Designing a minibinder for a Haloplanus CARDB domain-containing protein

The surface that the binder covers on its target, a CARDB domain-containing protein from Haloplanus, combines a short helix bearing exposed hydrophobic side chains with neighboring strands and an acidic loop.

Target sequence: MYTRRAAAGLGVALLTGAAGCSALSSPEPAVVDTEFEGGIDALFGESDVHVVVRNDGAAGDVEVTLELLDSEGTVLVDESQVVSFEADEQKRVTFTVDVPEDTDDVEATASPA

Starting binder, 90 residues: SFYFFDPNTDSGVFTHKGVRLILRNGLVLRLEMPSGVMEIRMPPRFRNFAVEFFNFLRRYLERLESPEAVEREARKLMKKFAFFLKMHAR

Predicted starting complex, target first:
């Protein structure tokens, strides 16, 4: 009877190690790059801003947010899109915006929707 | 209004409705207005952007008839160009 008690303890430890796989059930998005597209013509109209997002987690919906900020950090423009990602997928999310004249910086974020 | 551009030196002057736009050697873009002066200094790699912007801004402003509109739009577009250069310098 003594040998089965020790084997049961080791078996439980191995099973608890496998339980960590359920933590991979959500997207894990990250912004890789922000690209400003267009020539001088874009200054007289709208500009395309590409946010490159990589999902290092499970397939799912990702909310991608673009902010344009003034020199004081005040948000002038706040745009969001919800985009479906596969596991390990990287893709470009495009925002078409009229860039305000006081814009000094751009920030992009991505999170599970 | 008055317009001159020398493509050999990438230099030019545009005057319209009390505003004066000056490009020197594709490196310094200066806007003179009744309310003040704005100046943008280009990194040399952006010389072609500076020339392109000078000519687009000139064509845009020359269609405006109001001195107030010319000054407002010139100031706005100079600010937008400064941000454009900042983003392309990254």
């Amino acid at each position: 009877m003594y040998t089965r008690r020790a084997a049961a303890g080791l078996g439980v430890a191995l099973l608890t190690g496998a339980a960590g796989c359920s933590a991979l059930s959500s997207p894990e998005p990250a912004v890789v790059d922000t690209e400003f597209e267009g020539g001088i013509d874009a200054l007289f109209g709208e500009s395309d801003v590409h946010v490159v997002v990589r999902n290092d987690g499970a397939a799912g919906d990702v909310e991608v947010t673009l902010e344009l900020l003034d020199s004081e950090g005040t948000v002038l423009v706040d745009e969001s899109q919800v985009v479906s990602f596969e596991a390990d997928e990287q893709k470009r999310v495009t925002f078409t915006v009229d860039v305000p004249e006081d814009t000094d910086d751009v920030e992009a974020t991505a999170s599970p929707a | 209004s008055f317009y001159f551009f020398d493509p050999n030196t990438d230099s030019g002057v545009f005057t319209h409705k009390g505003v004066r736009l000056i490009l020197r050697n594709g490196l310094v873009l200066r806007l003179e207005m009744p309310s003040g002066v704005m100046e943008i200094r280009m990194p040399p790699r952006f010389r072609n952007f500076a020339v392109e912007f000078f000519n687009f801004l000139r064509r845009y402003l020359e269609r405006l008839e109001s001195p107030e509109a010319v000054e407002r739009e010139a100031r706005k577009l100079m600010k937008k160009f400064a941000f454009f250069l900042k983003m392309h310098a990254r």

Two binder helices meet this surface. The first, carrying positions 49 to 60, lies against the target helix at Ile40, Asp41, Leu43 and Phe44. The second, carrying positions 76 to 87, touches that helix too and extends to the target's Phe36 and the acidic stretch from Asp98 to Asp105.

All structures and binding effects described here are computed, and none has been measured. Each variant is made from the incumbent, meaning the best design so far, and compared with it. A substitution is carried forward only if its variant becomes the incumbent.

What does M87R do in the binder's second helix?

Prediction: Binding is expected to stay about the same, and the starting design remains the incumbent. Arginine rests against the target's Phe36 as methionine does, so its hydrocarbon stem may be an adequate substitute.

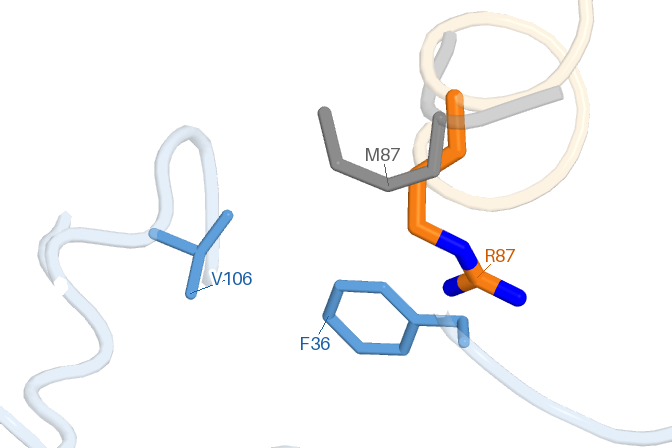
M87R beside target Phe36 and Val106, with the old side chain in gray, the new one in orange and target residues in blue. Only one of the repeated predictions is pictured each time, with dashes for its possible hydrogen bonds; the text counts only contacts that most of the models share.

How does Y60K, in the first helix, affect binding?

Prediction: This variant is predicted to bind more weakly. The binder's Tyr60 lies against the target's Phe44, whereas lysine only grazes it. A flexible, charged chain is probably a poorer partner for that ring than another aromatic group.

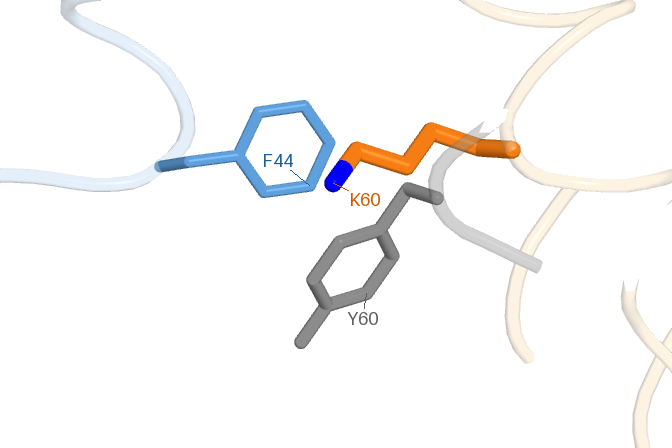
Y60K shown with target Phe44.

What happens with K79E in the second helix?

Prediction: Weaker binding is predicted. The binder's Lys79 forms salt bridges with the target's Glu101 and Asp102. Glutamate still touches Glu101 but puts a negative charge beside these acids, presumably turning attraction into repulsion.

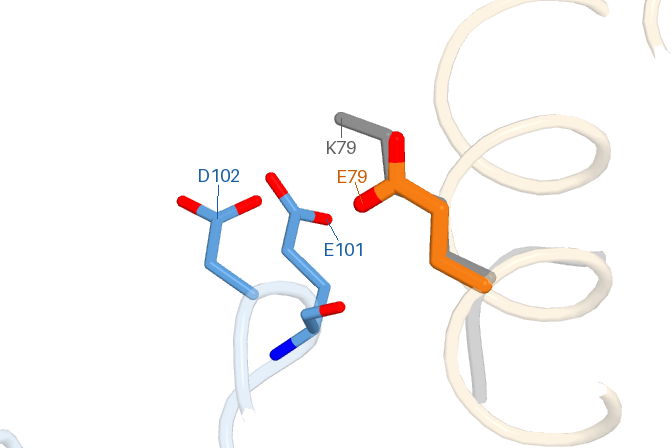
K79E next to target Glu101 and Asp102.

What is the effect of F84G, further along that helix?

Prediction: The design is expected to bind more weakly. The binder's Phe84 covers the target's Gly39, Ile40 and Leu43, while glycine makes no lasting contact. The likely cost is lost hydrophobic burial, and glycine may also loosen the helix.

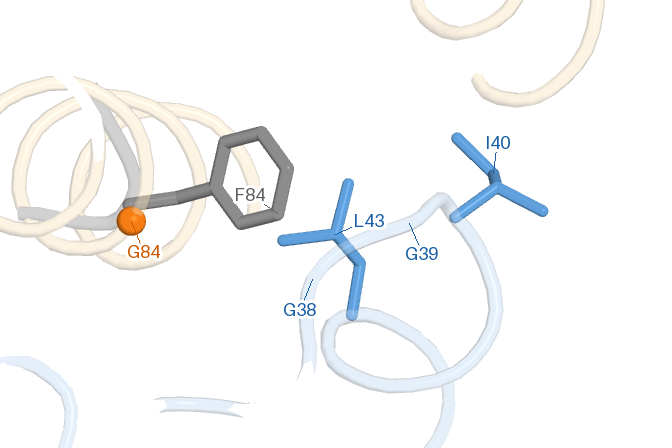
F84G with target Gly38, Gly39, Ile40 and Leu43.

How does K79H compare with the incumbent?

Prediction: It is predicted to bind more weakly. Histidine stays against the target's Glu101, but the salt bridges to Glu101 and Asp102 disappear. Since histidine is mostly uncharged at neutral pH, this result and K79E together suggest that position 79 benefits from a positive charge, beyond simply avoiding a negative one.

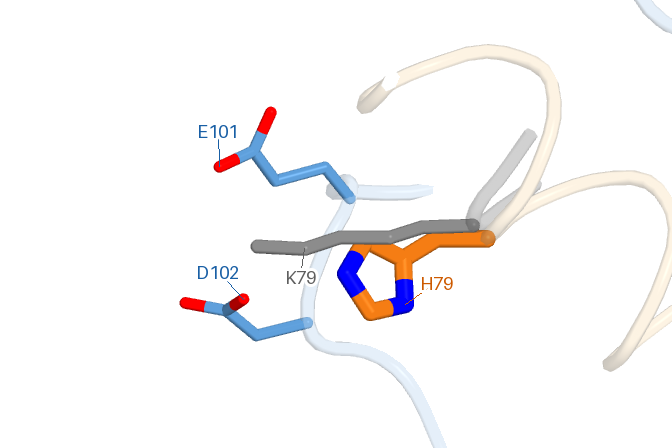
K79H beside target Glu101 and Asp102.

What follows from F81I in the second helix?

Prediction: Modelled binding weakens. The binder's Phe81 spans the target's Ile40 and Leu43, but isoleucine reaches only Leu43. Elsewhere, the binder's His88 gains a hydrogen bond to the backbone of target Phe36, while binder Glu52 leaves Ile40. Hydrophobicity without the ring's reach seems insufficient at position 81.

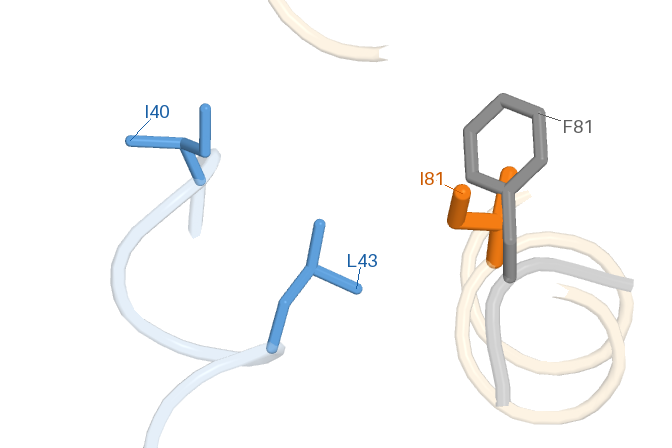
F81I with target Ile40 and Leu43.

What about L77F, one helical turn earlier?

Prediction: This variant is predicted to bind far more tightly and becomes the incumbent. Leucine and phenylalanine both touch the target's Leu43 and Phe44, so the contact partners alone do not explain the gain. The broader ring plausibly fills the space more completely and gives Phe44 an aromatic neighbor.

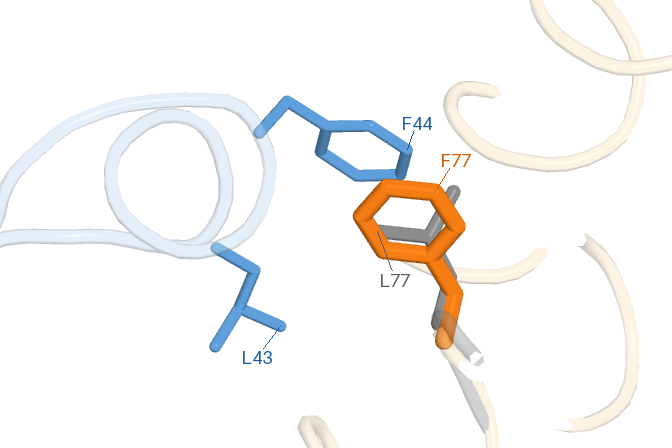
L77F against target Leu43 and Phe44.

With Phe77 in the binder, what does K80R do in the same helix?

Prediction: The binder is expected to hold more weakly. Its Lys80 touches the target's Leu43 and Glu101, forms a salt bridge with Asp98 and donates a hydrogen bond to the Val99 backbone. Arginine keeps all but the Glu101 contact and adds a bond to the Leu43 backbone. However, binder Phe81 loses target Ile40 and binder Phe84 loses Gly39, hinting that the bulkier group disturbs nearby packing.

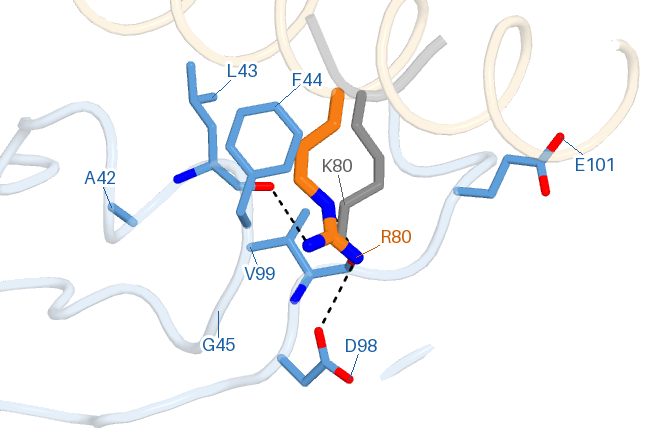
K80R among target residues including Leu43, Asp98, Val99 and Glu101.

How does R90F fare at the binder's C-terminus?

Prediction: Binding is computed to be weaker. The binder's Arg90, in a loop, only brushes the target's Thr34 and Val106, and phenylalanine settles against target Arg4 instead. These contacts offer no clear explanation, though losing positive charge near an acidic surface may matter.

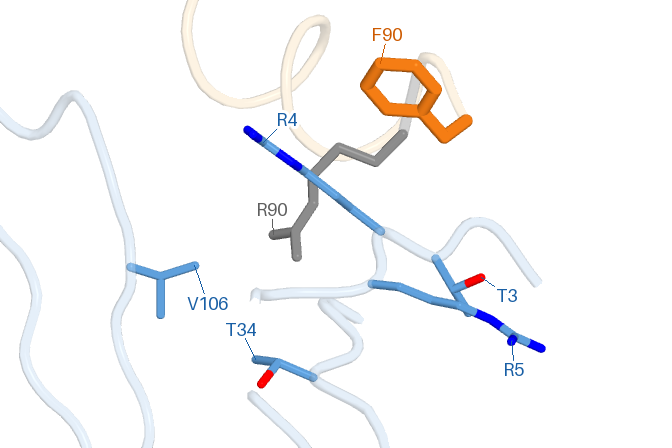
R90F with target Thr3, Arg4, Arg5, Thr34 and Val106.

What does F56K change in the first helix?

Prediction: The variant is predicted to bind more tightly, so the incumbent now carries both L77F and F56K. The binder's Phe56 touches the target's Ile40, Asp41 and Phe44. Lysine gives up Ile40, keeps the others and forms a salt bridge with Asp41. That pairing appears to outweigh the lost ring, even though the binder's acidic Glu52 now sits near Asp41 too.

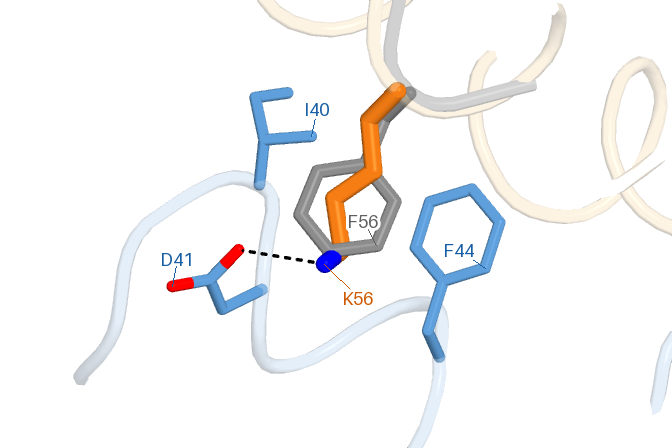
F56K beside target Ile40, Asp41 and Phe44.

What happens when F81E is made in this incumbent?

Prediction: Much weaker binding is expected. Where the binder's Phe81 covers target Ile40 and Leu43, glutamate scarcely reaches Leu43, and binder Tyr60 also loses target Phe44. A charge is costly to shield from water, which may explain why glutamate suits this hydrophobic spot even less than isoleucine.

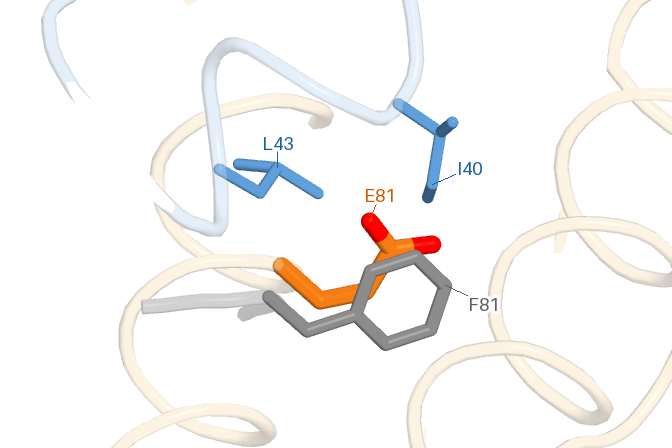
F81E shown with target Ile40 and Leu43.

How does the design respond to F77Y?

Prediction: Computed binding is essentially unchanged, and the incumbent keeps Phe77. Tyrosine stays against the target's Phe44 but loses Leu43. This suggests that an aromatic ring beside Phe44 matters more here than touching Leu43.

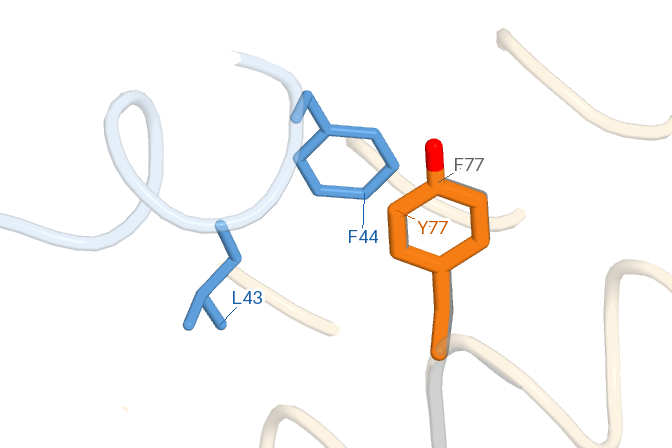
F77Y next to target Leu43 and Phe44.

What comes of F83M in the second helix?

Prediction: This variant is predicted to bind far more weakly. The binder's Phe83 nestles among the target's Phe36, Val99, Thr103, Asp104 and Asp105, and methionine retains only Val99 and Thr103. A broad, flat ring apparently spans this site in a way that a slender chain cannot.

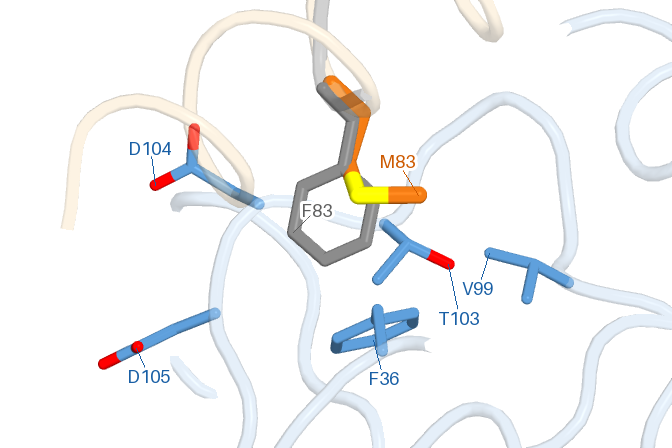
F83M among target Phe36, Val99, Thr103, Asp104 and Asp105.

What is the effect of K80M?

Prediction: The design is modelled as binding more weakly. Methionine preserves lysine's contact with the target's Leu43 and Glu101, but loses the Asp98 salt bridge and the hydrogen bonds to the Leu43 and Val99 backbones. The side chains are similar in shape, so lysine's charged tip is probably what is missed.

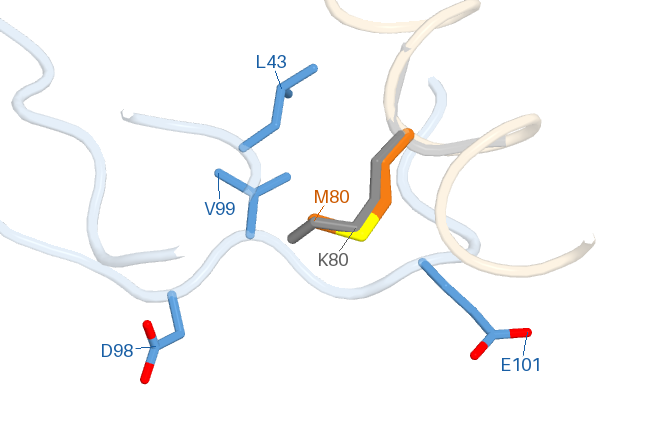
K80M with target Leu43, Asp98, Val99 and Glu101.

And how does K80Q fare?

Prediction: It too is predicted to bind more weakly. Glutamine keeps the hydrogen bond to the target's Val99 backbone and still touches Glu101, but loses Leu43 and the Asp98 salt bridge. Of the residues tried here, lysine seems best to combine charge, hydrogen bonding and a compact tip.

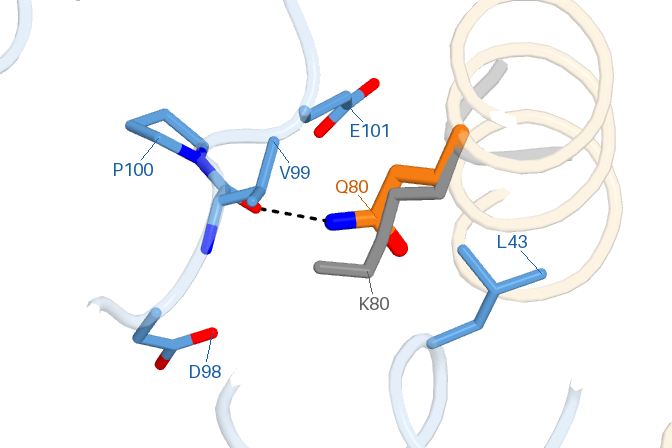
K80Q with target Leu43, Asp98, Val99, Pro100 and Glu101.

What does M87G do?

Prediction: Predicted binding drops sharply. The binder's Met87 leans on the target's Phe36, whereas glycine has no stable contact, and binder Phe83 also loses target Asp105. Because arginine is tolerated, position 87 probably needs a long side chain that covers Phe36, supports the helix, or both.

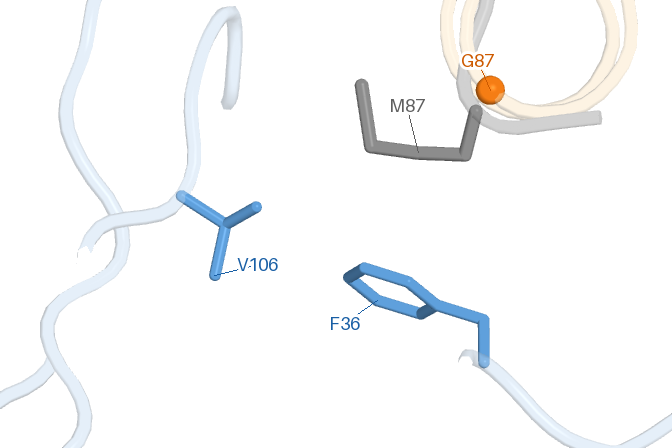
M87G beside target Phe36 and Val106.

How does F53L, in the first helix, affect the design?

Prediction: It is expected to bind much more weakly. In the incumbent, Phe53 reaches the target's Ile40, Leu43 and Phe44, while leucine meets only Ile40. The binder's Lys80 also loses its hydrogen bond to target Val99, so the smaller side chain may both underfill the patch and shift the binder's seating.

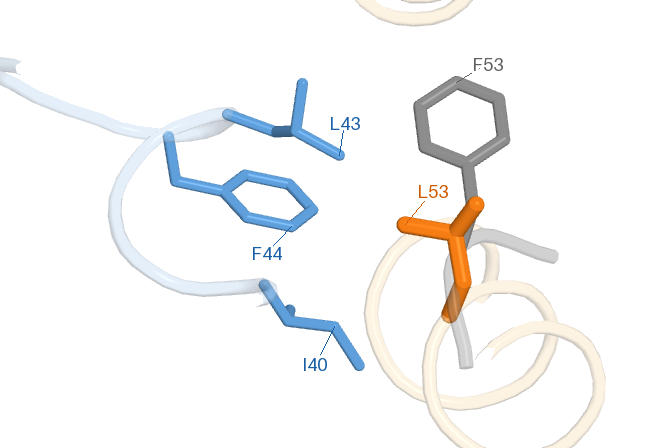
F53L against target Ile40, Leu43 and Phe44.

What happens with F77V?

Prediction: The variant is predicted to bind more weakly, and Phe77 stays. Valine keeps contact with the target's Phe44 but not Leu43. Tyrosine also loses Leu43 without evident cost, so the missing ring is the likelier cause. Nearby, binder Phe53 separates from Phe44, and binder Lys80 loses its bond to target Val99.

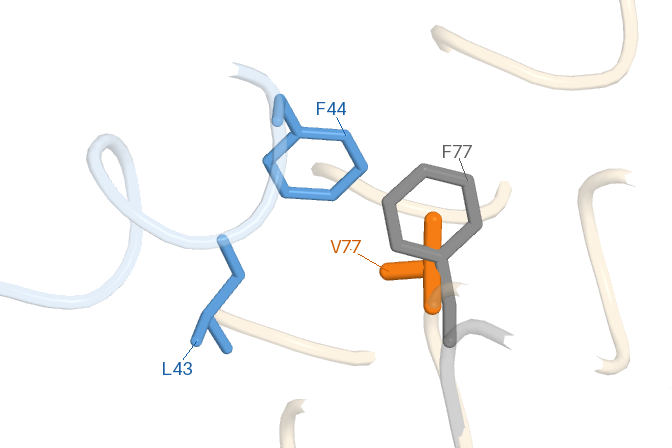
F77V shown with target Leu43 and Phe44.

The best design overall carries L77F and F56K. It is predicted to bind far more tightly than the starting design, and its interface is modelled with confidence.

Final sequence: SFYFFDPNTDSGVFTHKGVRLILRNGLVLRLEMPSGVMEIRMPPRFRNFAVEFFNKLRRYLERLESPEAVEREARKFMKKFAFFLKMHAR

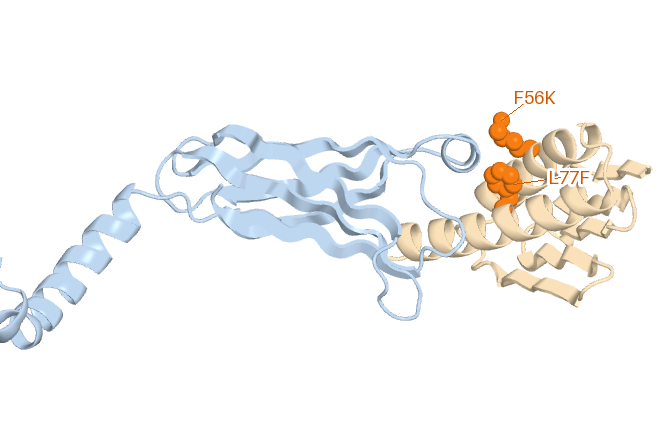
The whole final complex, with the target in pale blue, the binder in pale orange and the side chains introduced by L77F and F56K as orange spheres.

What does this target want from a binder?

The predictions favor aromatic side chains around the target's Ile40, Leu43 and Phe44: phenylalanine at binder positions 53, 81 and 84, tyrosine at 60, and either ring at 77. Toward the target's Phe36, they favor phenylalanine at binder position 83 and a long side chain, methionine or arginine, at 87.

Around this hydrophobic center, they favor binder lysines facing the target's acids: Lys56 with Asp41, Lys79 with Glu101 and Asp102, and Lys80 with Asp98 and the nearby backbone. Arginine is preferred to phenylalanine at position 90, for less clear reasons. Context matters, since replacing a ring with lysine improves predicted binding at 56, where it finds an acid, and weakens it at 60, where it does not.

The changes to avoid, by these predictions, are trading the central rings for aliphatic side chains, placing glycine at 84 or 87, introducing a negative charge at 79 or 81, and replacing Lys80 with methionine, glutamine or even arginine.